Fitting a nanobody to a Rap1a immunity protein domain

The site on this target, a Rap1a immunity protein domain-containing protein from Pseudomonadota, mixes two kinds of chemistry. Oily side chains on its helices and loops lie among acidic groups and exposed backbone. A binder has to cover the oily parts without stripping water from polar groups that get no partner in return.

The target sequence is: MVLFATPTAADHMYVDTETLSGWCEPYKVGDPGPGPLCAGYINGVADILAHGVPLHAQWACIPHTVSLNELRNLIFLQLDLVVNELDQDSSGGHKNAHIWVAEVLAGAYPCFPPNGE

The starting nanobody is: QVQLVESGGGLVQPGGSLRLSCAASRSTLSNYNMGWYRQAPGKERESVASHTVVGVTNYADSVKGRFTISRDNAKNTVYLQMNSLKPEDTAVYYCTTYLTPSSKLSWGQGTQVTVSS

Here is the predicted structure of the unmutated complex.
């Protein structure tokens, strides 16, 4: 079984999905530690997308009535899916976190019709 | 891995109605963006309707006002209610899960819809 490669390697990657998951697990359960990094990271990506700026060709049309807490809860759910789906691939948990977060938000809040095909 | 099974297709006269079902197993649909696509003979596959993990719906212009996508999380099933059917709606209809509009995770086997007088 040939596993997919990371997108090669994003030439420079400060935070991957495994790192983000490690920051977010304590935050989800209220533990002290790097939880503010989780919230801050997600908030930053969400702000860029909500302002209408795409990240890595991902566009999101997030209604102004959607709170940051709702967006973070969506990311928490989707982090579990990434881990489970990539269990057999050591590189699967190492996607660039900002790209992955942007993909999740764009999928949940698509901008139709730019991707309407 | 989620598995998807479509049903409810058939032969119907113009102006008639059909309700397609897409039942999922091995995972909970509430965690996924869901979509219906169709492919007519000799044509490119096209998006028909989508229902994202946060409840946002979108429809192709050709079906707006006639088709309605919905979910029943208790039955782990997504539906496509098709009213006022036209011959040009004839196609094989597929349901899918996806992360982004451009990245599909799973596909069902398809169900045939034929609209003819």

All structures and effects here come from computation, and none was measured in the lab. Residues are numbered sequentially along each chain, without an antibody numbering scheme. Each candidate carries one or more swaps in the nanobody and is compared with the reference, the best design so far.

At the start, the nanobody's CDR1 loop lies against target Q78 and L81. CDR2 covers target L74 and A108 through P110, and CDR3 reaches target E103 and G107.

What happens when Y32L in CDR1 joins P101R and L105E in CDR3? Result: the combination is predicted to impair binding. The arginine keeps the proline's contact with target G107 and adds A106 and a salt bridge to E117. However, L32 loses the tyrosine's contact with target L81, and E105 gives up a faint touch on E85. The losses may outweigh the gains, but no single swap can be blamed.

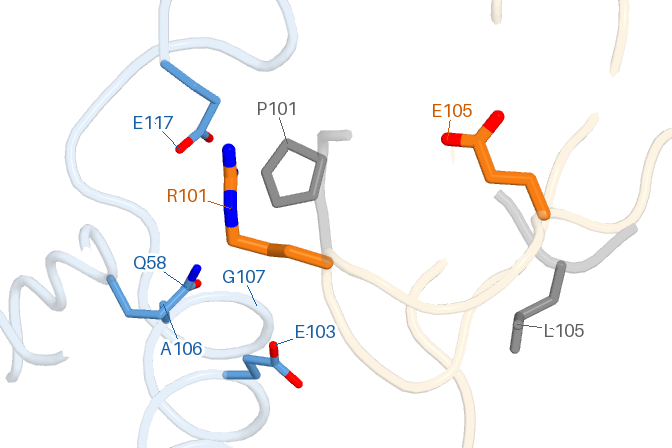
P101R and L105E near target E103, A106, G107 and E117, with the old binder laid onto the new pose, old side chains gray, new ones orange and target residues blue. Dashes in these pictures mark polar contacts in a single prediction; the text counts only contacts that most of the models share.

Can CDR3 take a polar side chain with L99N? Result: this candidate is predicted to bind worse. The leucine grazes target Q78, E103, V104 and G107, while the asparagine only brushes Q78 and L81. An amide probably suits these partly oily surroundings less well.

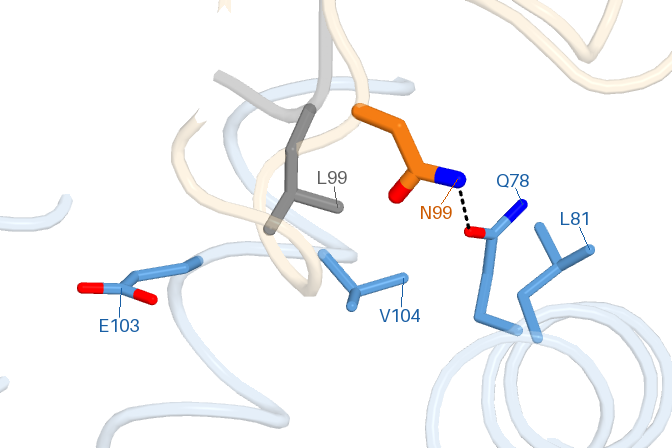
L99N with target Q78, L81, E103 and V104.

How does T100N fare, one position along? Result: the swap is predicted to impair binding. The threonine rests against target E103, and the asparagine keeps that contact while adding V104. The contacts do not explain the decline.

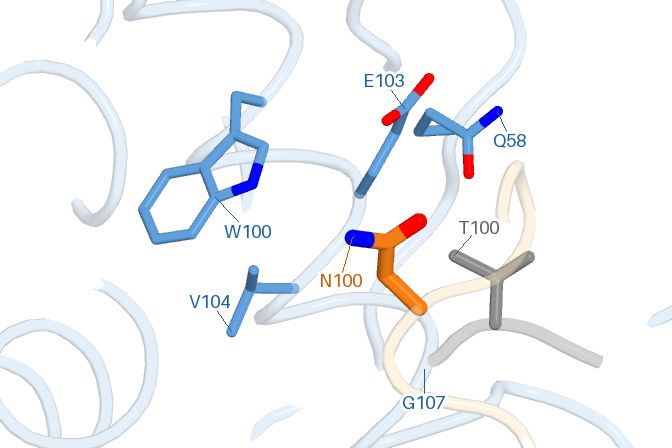
T100N with target W100, E103, V104 and G107.

What does an aromatic ring do in CDR2, with V54Y? Result: it is predicted to bind far worse. The valine nestles against target L74, A108 and Y109, but with tyrosine the model finds no reliable placement for the nanobody. The ring may be too large for this spot.

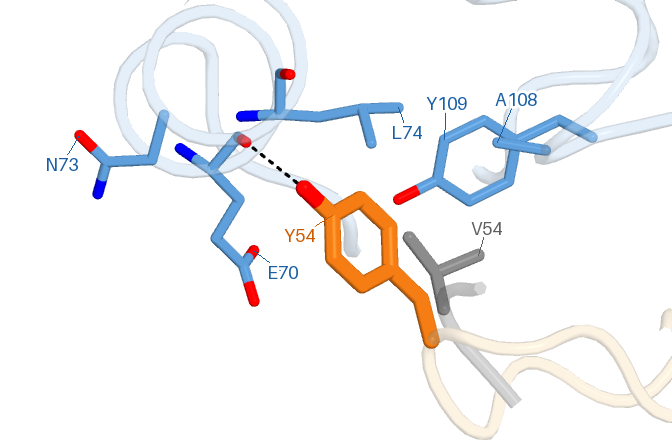
V54Y with target L74, A108 and Y109.

What about trimming CDR1 with N31A? Result: the swap is predicted to improve binding. The hydrogen bond to target Q78 comes through the backbone, so it survives the change of side chain. Alanine also keeps the contact with target L81 and adds L77. A methyl group is plausibly a better neighbor for leucines than an amide is. N31A enters the reference.

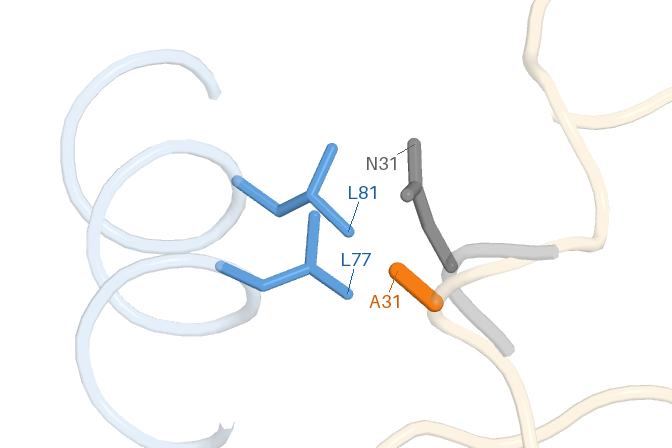
N31A beside target L77 and L81.

How does the nanobody respond to V53T in CDR2 with T100Y and S102R in CDR3? Result: the trio is predicted to impair binding greatly. Y100 adds contact with target W100 and a hydrogen bond to K95, and R102 turns the serine's hydrogen bond to target E103 into a salt bridge. Meanwhile, T53 only skims target L74 and A108, where the valine sat firmly. That loosened hydrophobic contact is one possible cause, though the swaps are not separated.

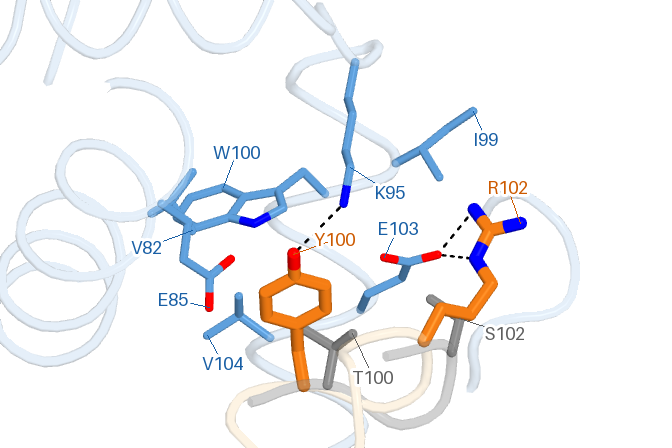
T100Y and S102R with target K95, W100, E103 and V104.

What follows from A31S and N33Q in CDR1, plus Y59F in CDR2? Result: this candidate is predicted to bind far worse, and it has no dependable docked position. In the reference, A31 meets the target's leucines, N33 lightly touches G107 and A108, and Y59 makes no lasting contact. Added polarity at 31 or added length at 33 could be responsible.

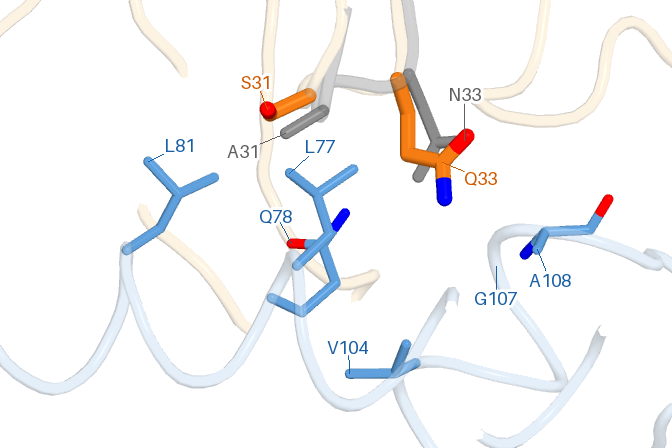
A31S and N33Q with target L77, L81, G107 and A108.

Does one more carbon matter in CDR2, with V56I? Result: predicted binding is essentially unchanged. The valine touches target P110, whereas the isoleucine touches Y109. One nonpolar contact seems to substitute for another, and the reference keeps valine.

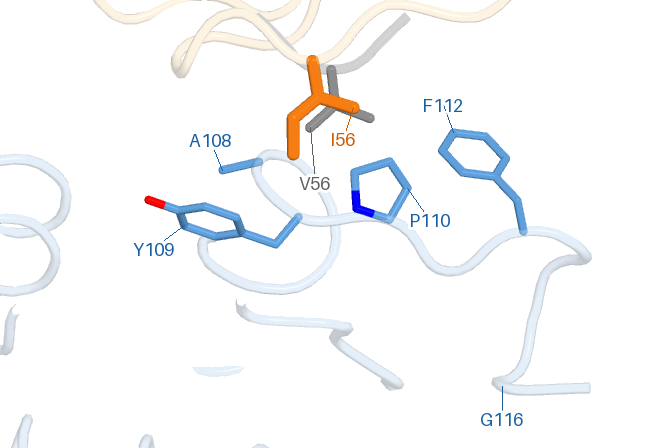
V56I with target Y109, P110 and F112.

What does a negative charge do in CDR1, with N33D? Result: the swap is predicted to impair binding severely, leaving the complex without a trustworthy arrangement. Asparagine sits just within reach of target G107 and A108. Aspartate is nearly the same shape but cannot donate a hydrogen bond, so it may be a poor neighbor for their backbone carbonyls.

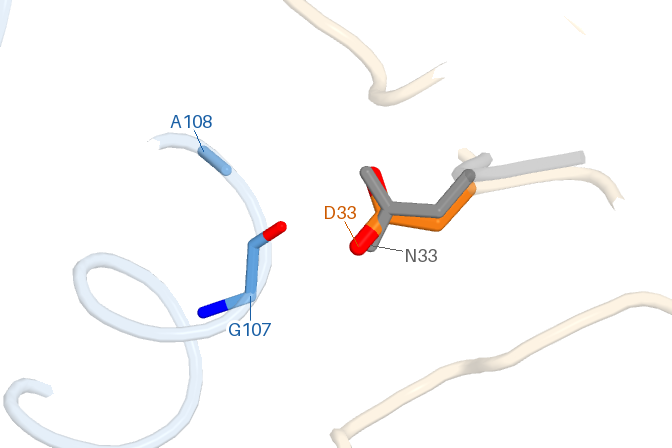
N33D beside target G107 and A108.

What does Y59F do alone? Result: it is predicted to bind about as well as the reference, and is not kept. Neither ring engages the target steadily. This suggests that the earlier failure alongside A31S and N33Q owed more to CDR1.

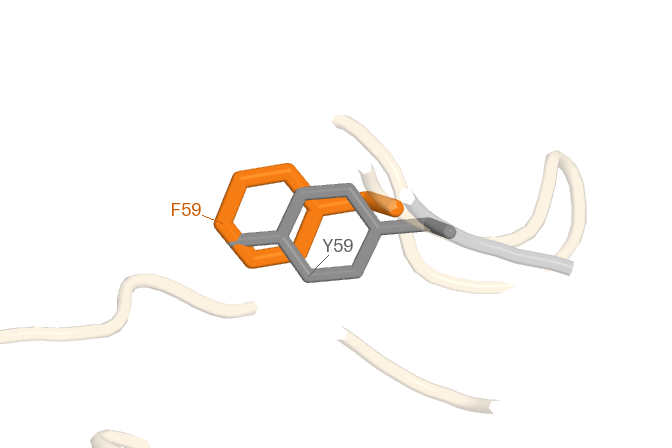
Y59F, with no target residue close enough to be drawn.

Can one polar side chain replace another in CDR2, with T52N? Result: the candidate is predicted to bind much worse. The threonine hydrogen-bonds to the backbone of target A108 while fitting against A108 and P110. With asparagine, the binding mode becomes uncertain. Its longer, flat amide probably cannot do both jobs.

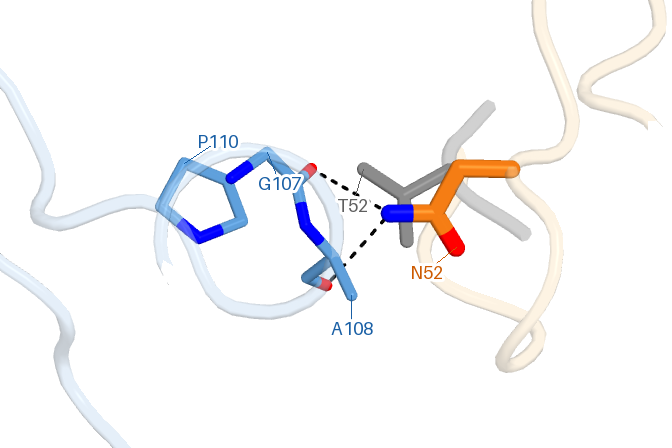
T52N with target G107, A108 and P110.

How do V53L and V54F in CDR2 work with L99I in CDR3? Result: together they are predicted to impair binding sharply, and no convincing complex emerges. In the reference, V53 meets target L74 and A108, V54 meets A108 and Y109, and L99 meets L81. All the replacements are hydrophobic, so shape is the likely problem. Crowding at 54 would agree with V54Y, although the other swaps may contribute.

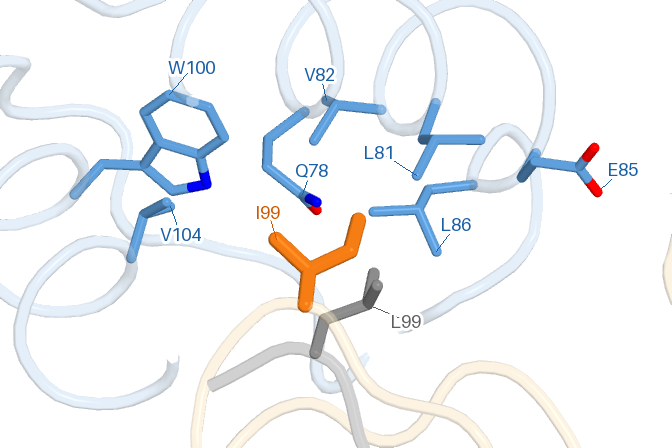
L99I with target Q78, L81, L86 and V104.

What happens when CDR3 loses a ring with P101G? Result: the nanobody is predicted to bind worse. Proline lies against target E103, A106 and G107, while glycine retains only a trace of contact with E103. The neighboring binder residue, S102, also loses its hydrogen bond to target E103. Less contact surface and a floppier loop could both play a part.

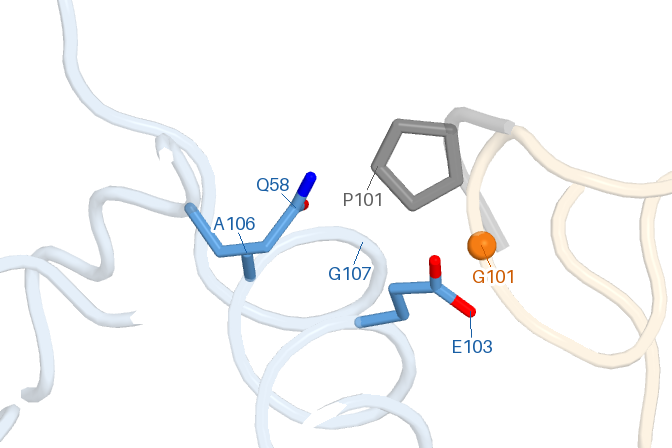
P101G with target E103, A106 and G107.

What does a positive charge do in CDR3, with S103R? Result: this swap is predicted to improve binding. The serine has no regular partner, but the arginine reaches target L86 and forms a salt bridge with target E103. That pairing apparently outweighs the like charge of target K95 nearby. The nanobody also shifts: its L99 settles against target E103 and V104 and its V56 against F112, while T100 loses V104 and P101 loses its steady contacts. S103R joins N31A in the reference.

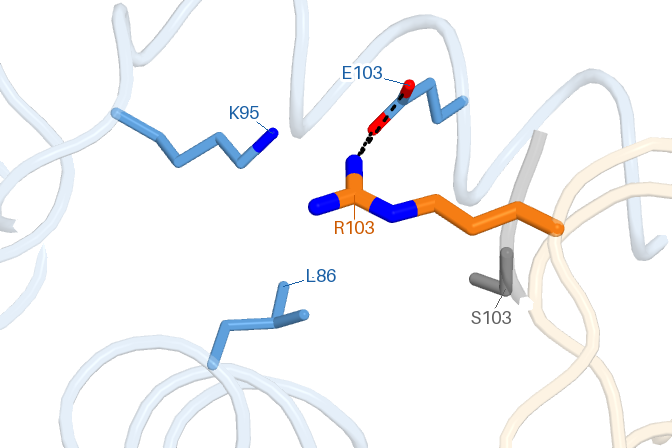
S103R with target L86, K95 and E103.

What comes of T52V in CDR2 with R103P and L105P in CDR3? Result: the set is predicted to bind far worse, with no well-defined placement. Valine resembles threonine in shape but lacks the hydroxyl that bonds to target A108. The prolines remove the salt bridge to target E103 and a light touch on E85, and may distort the loop. Any of these could matter.

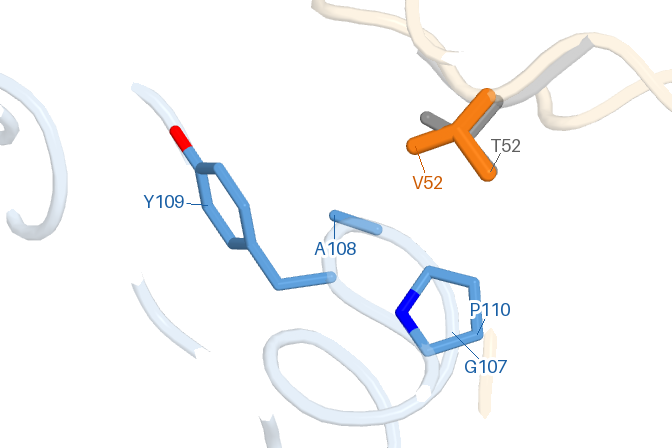
T52V with target A108, Y109 and P110, the variant laid onto the earlier design's pose.

How does a long, charged side chain fare in CDR2, with T52K? Result: it is predicted to impair binding heavily. The threonine's hydrogen bond and close fit at target A108 and P110 give way to an unresolved complex. Together with T52N, this points to a tight space that suits a short side chain bearing a hydroxyl.

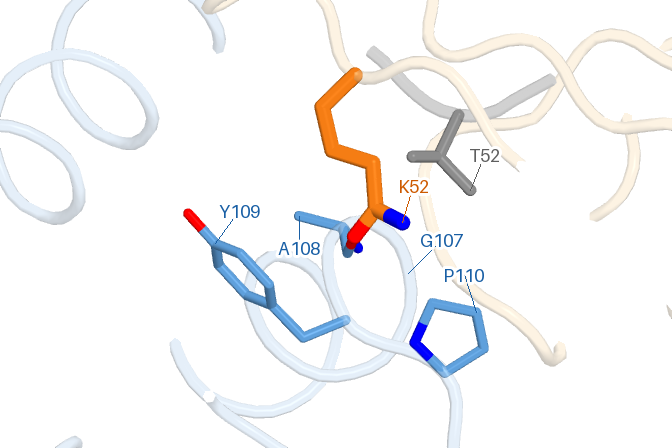
T52K with target G107, A108 and P110.

How does L99N behave now that the nanobody carries A31 and R103? Result: it is again predicted to bind worse. The leucine now sits against target E103 and V104, whereas asparagine merely grazes Q78 and L81. The nanobody moves, and although its Y32 gains contact with target L81, R103 loses its salt bridge. The leucine may help hold CDR3 in position.

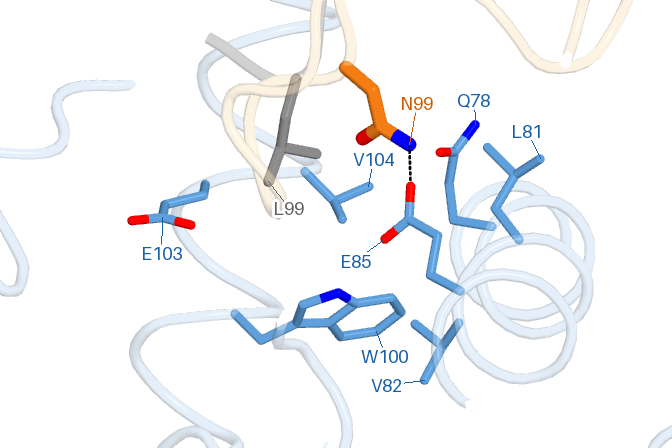
L99N with target Q78, L81, E103 and V104.

What happens with A31Y in CDR1, V54P in CDR2 and P101F in CDR3? Result: the combination is predicted to improve binding. Y31 preserves the backbone bond to target Q78 and the contacts with L77 and L81, while extending to D80 and E85 and hydrogen-bonding to D80. P54 keeps the valine's contacts with target A108 and Y109. F101 replaces a disengaged proline and lies among target L81, V82, L86, W100, E103 and V104, a largely hydrophobic setting well suited to a ring.

The nanobody shifts as well. Its N33 gains a hydrogen bond to the backbone of target G107, and its T100 gains one to Q78. Binder V53 loses A108, and V56 trades P110 and F112 for Y109. The aromatic rings are plausible contributors, but no swap is tested alone. All three enter the reference.

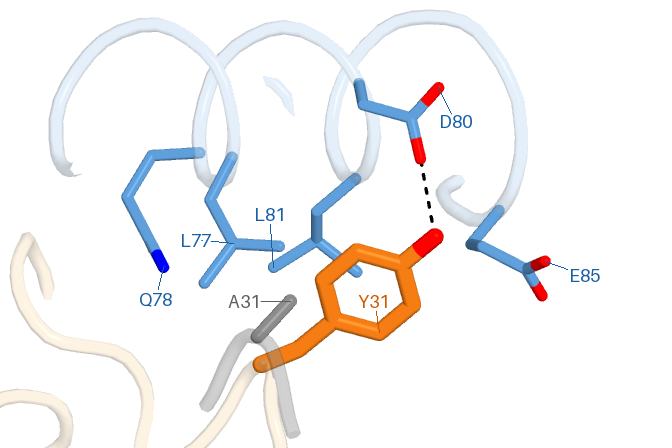
A31Y with target L77, Q78, D80, L81 and E85.

This candidate is the best overall. It differs from the start by N31Y, V54P, P101F and S103R, has a confidently modelled interface and is predicted to bind far better.

Its sequence is: QVQLVESGGGLVQPGGSLRLSCAASRSTLSYYNMGWYRQAPGKERESVASHTVPGVTNYADSVKGRFTISRDNAKNTVYLQMNSLKPEDTAVYYCTTYLTFSRKLSWGQGTQVTVSS

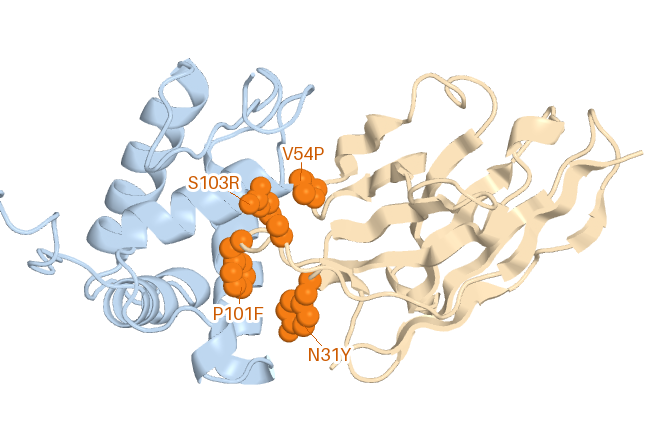
The whole final complex, with the target pale blue, the binder pale orange and side chains that differ from the start as orange spheres.

For this target, the predictions favor compact side chains in CDR2. Binder T52 supplies a hydroxyl for the target's A108 backbone, V53 covers L74, and valine or proline at 54 fits against A108 and Y109. Binder position 56 accepts valine or isoleucine. In CDR1, they favor a residue at 31 that can cover target L77 and L81, with tyrosine also reaching D80, and a neutral asparagine at 33 beside G107.

In CDR3, they favor leucine at 99, threonine at 100 and, in the final combination, phenylalanine at 101 to cover the hydrophobic patch around target V82, L86 and W100. Arginine at binder 103 is predicted to help when introduced, though its salt bridge is not among the main contacts of the final model. The predictions argue against replacing T52, or placing an aromatic ring at 54, aspartate at 33, asparagine at 99 or 100, or glycine at 101.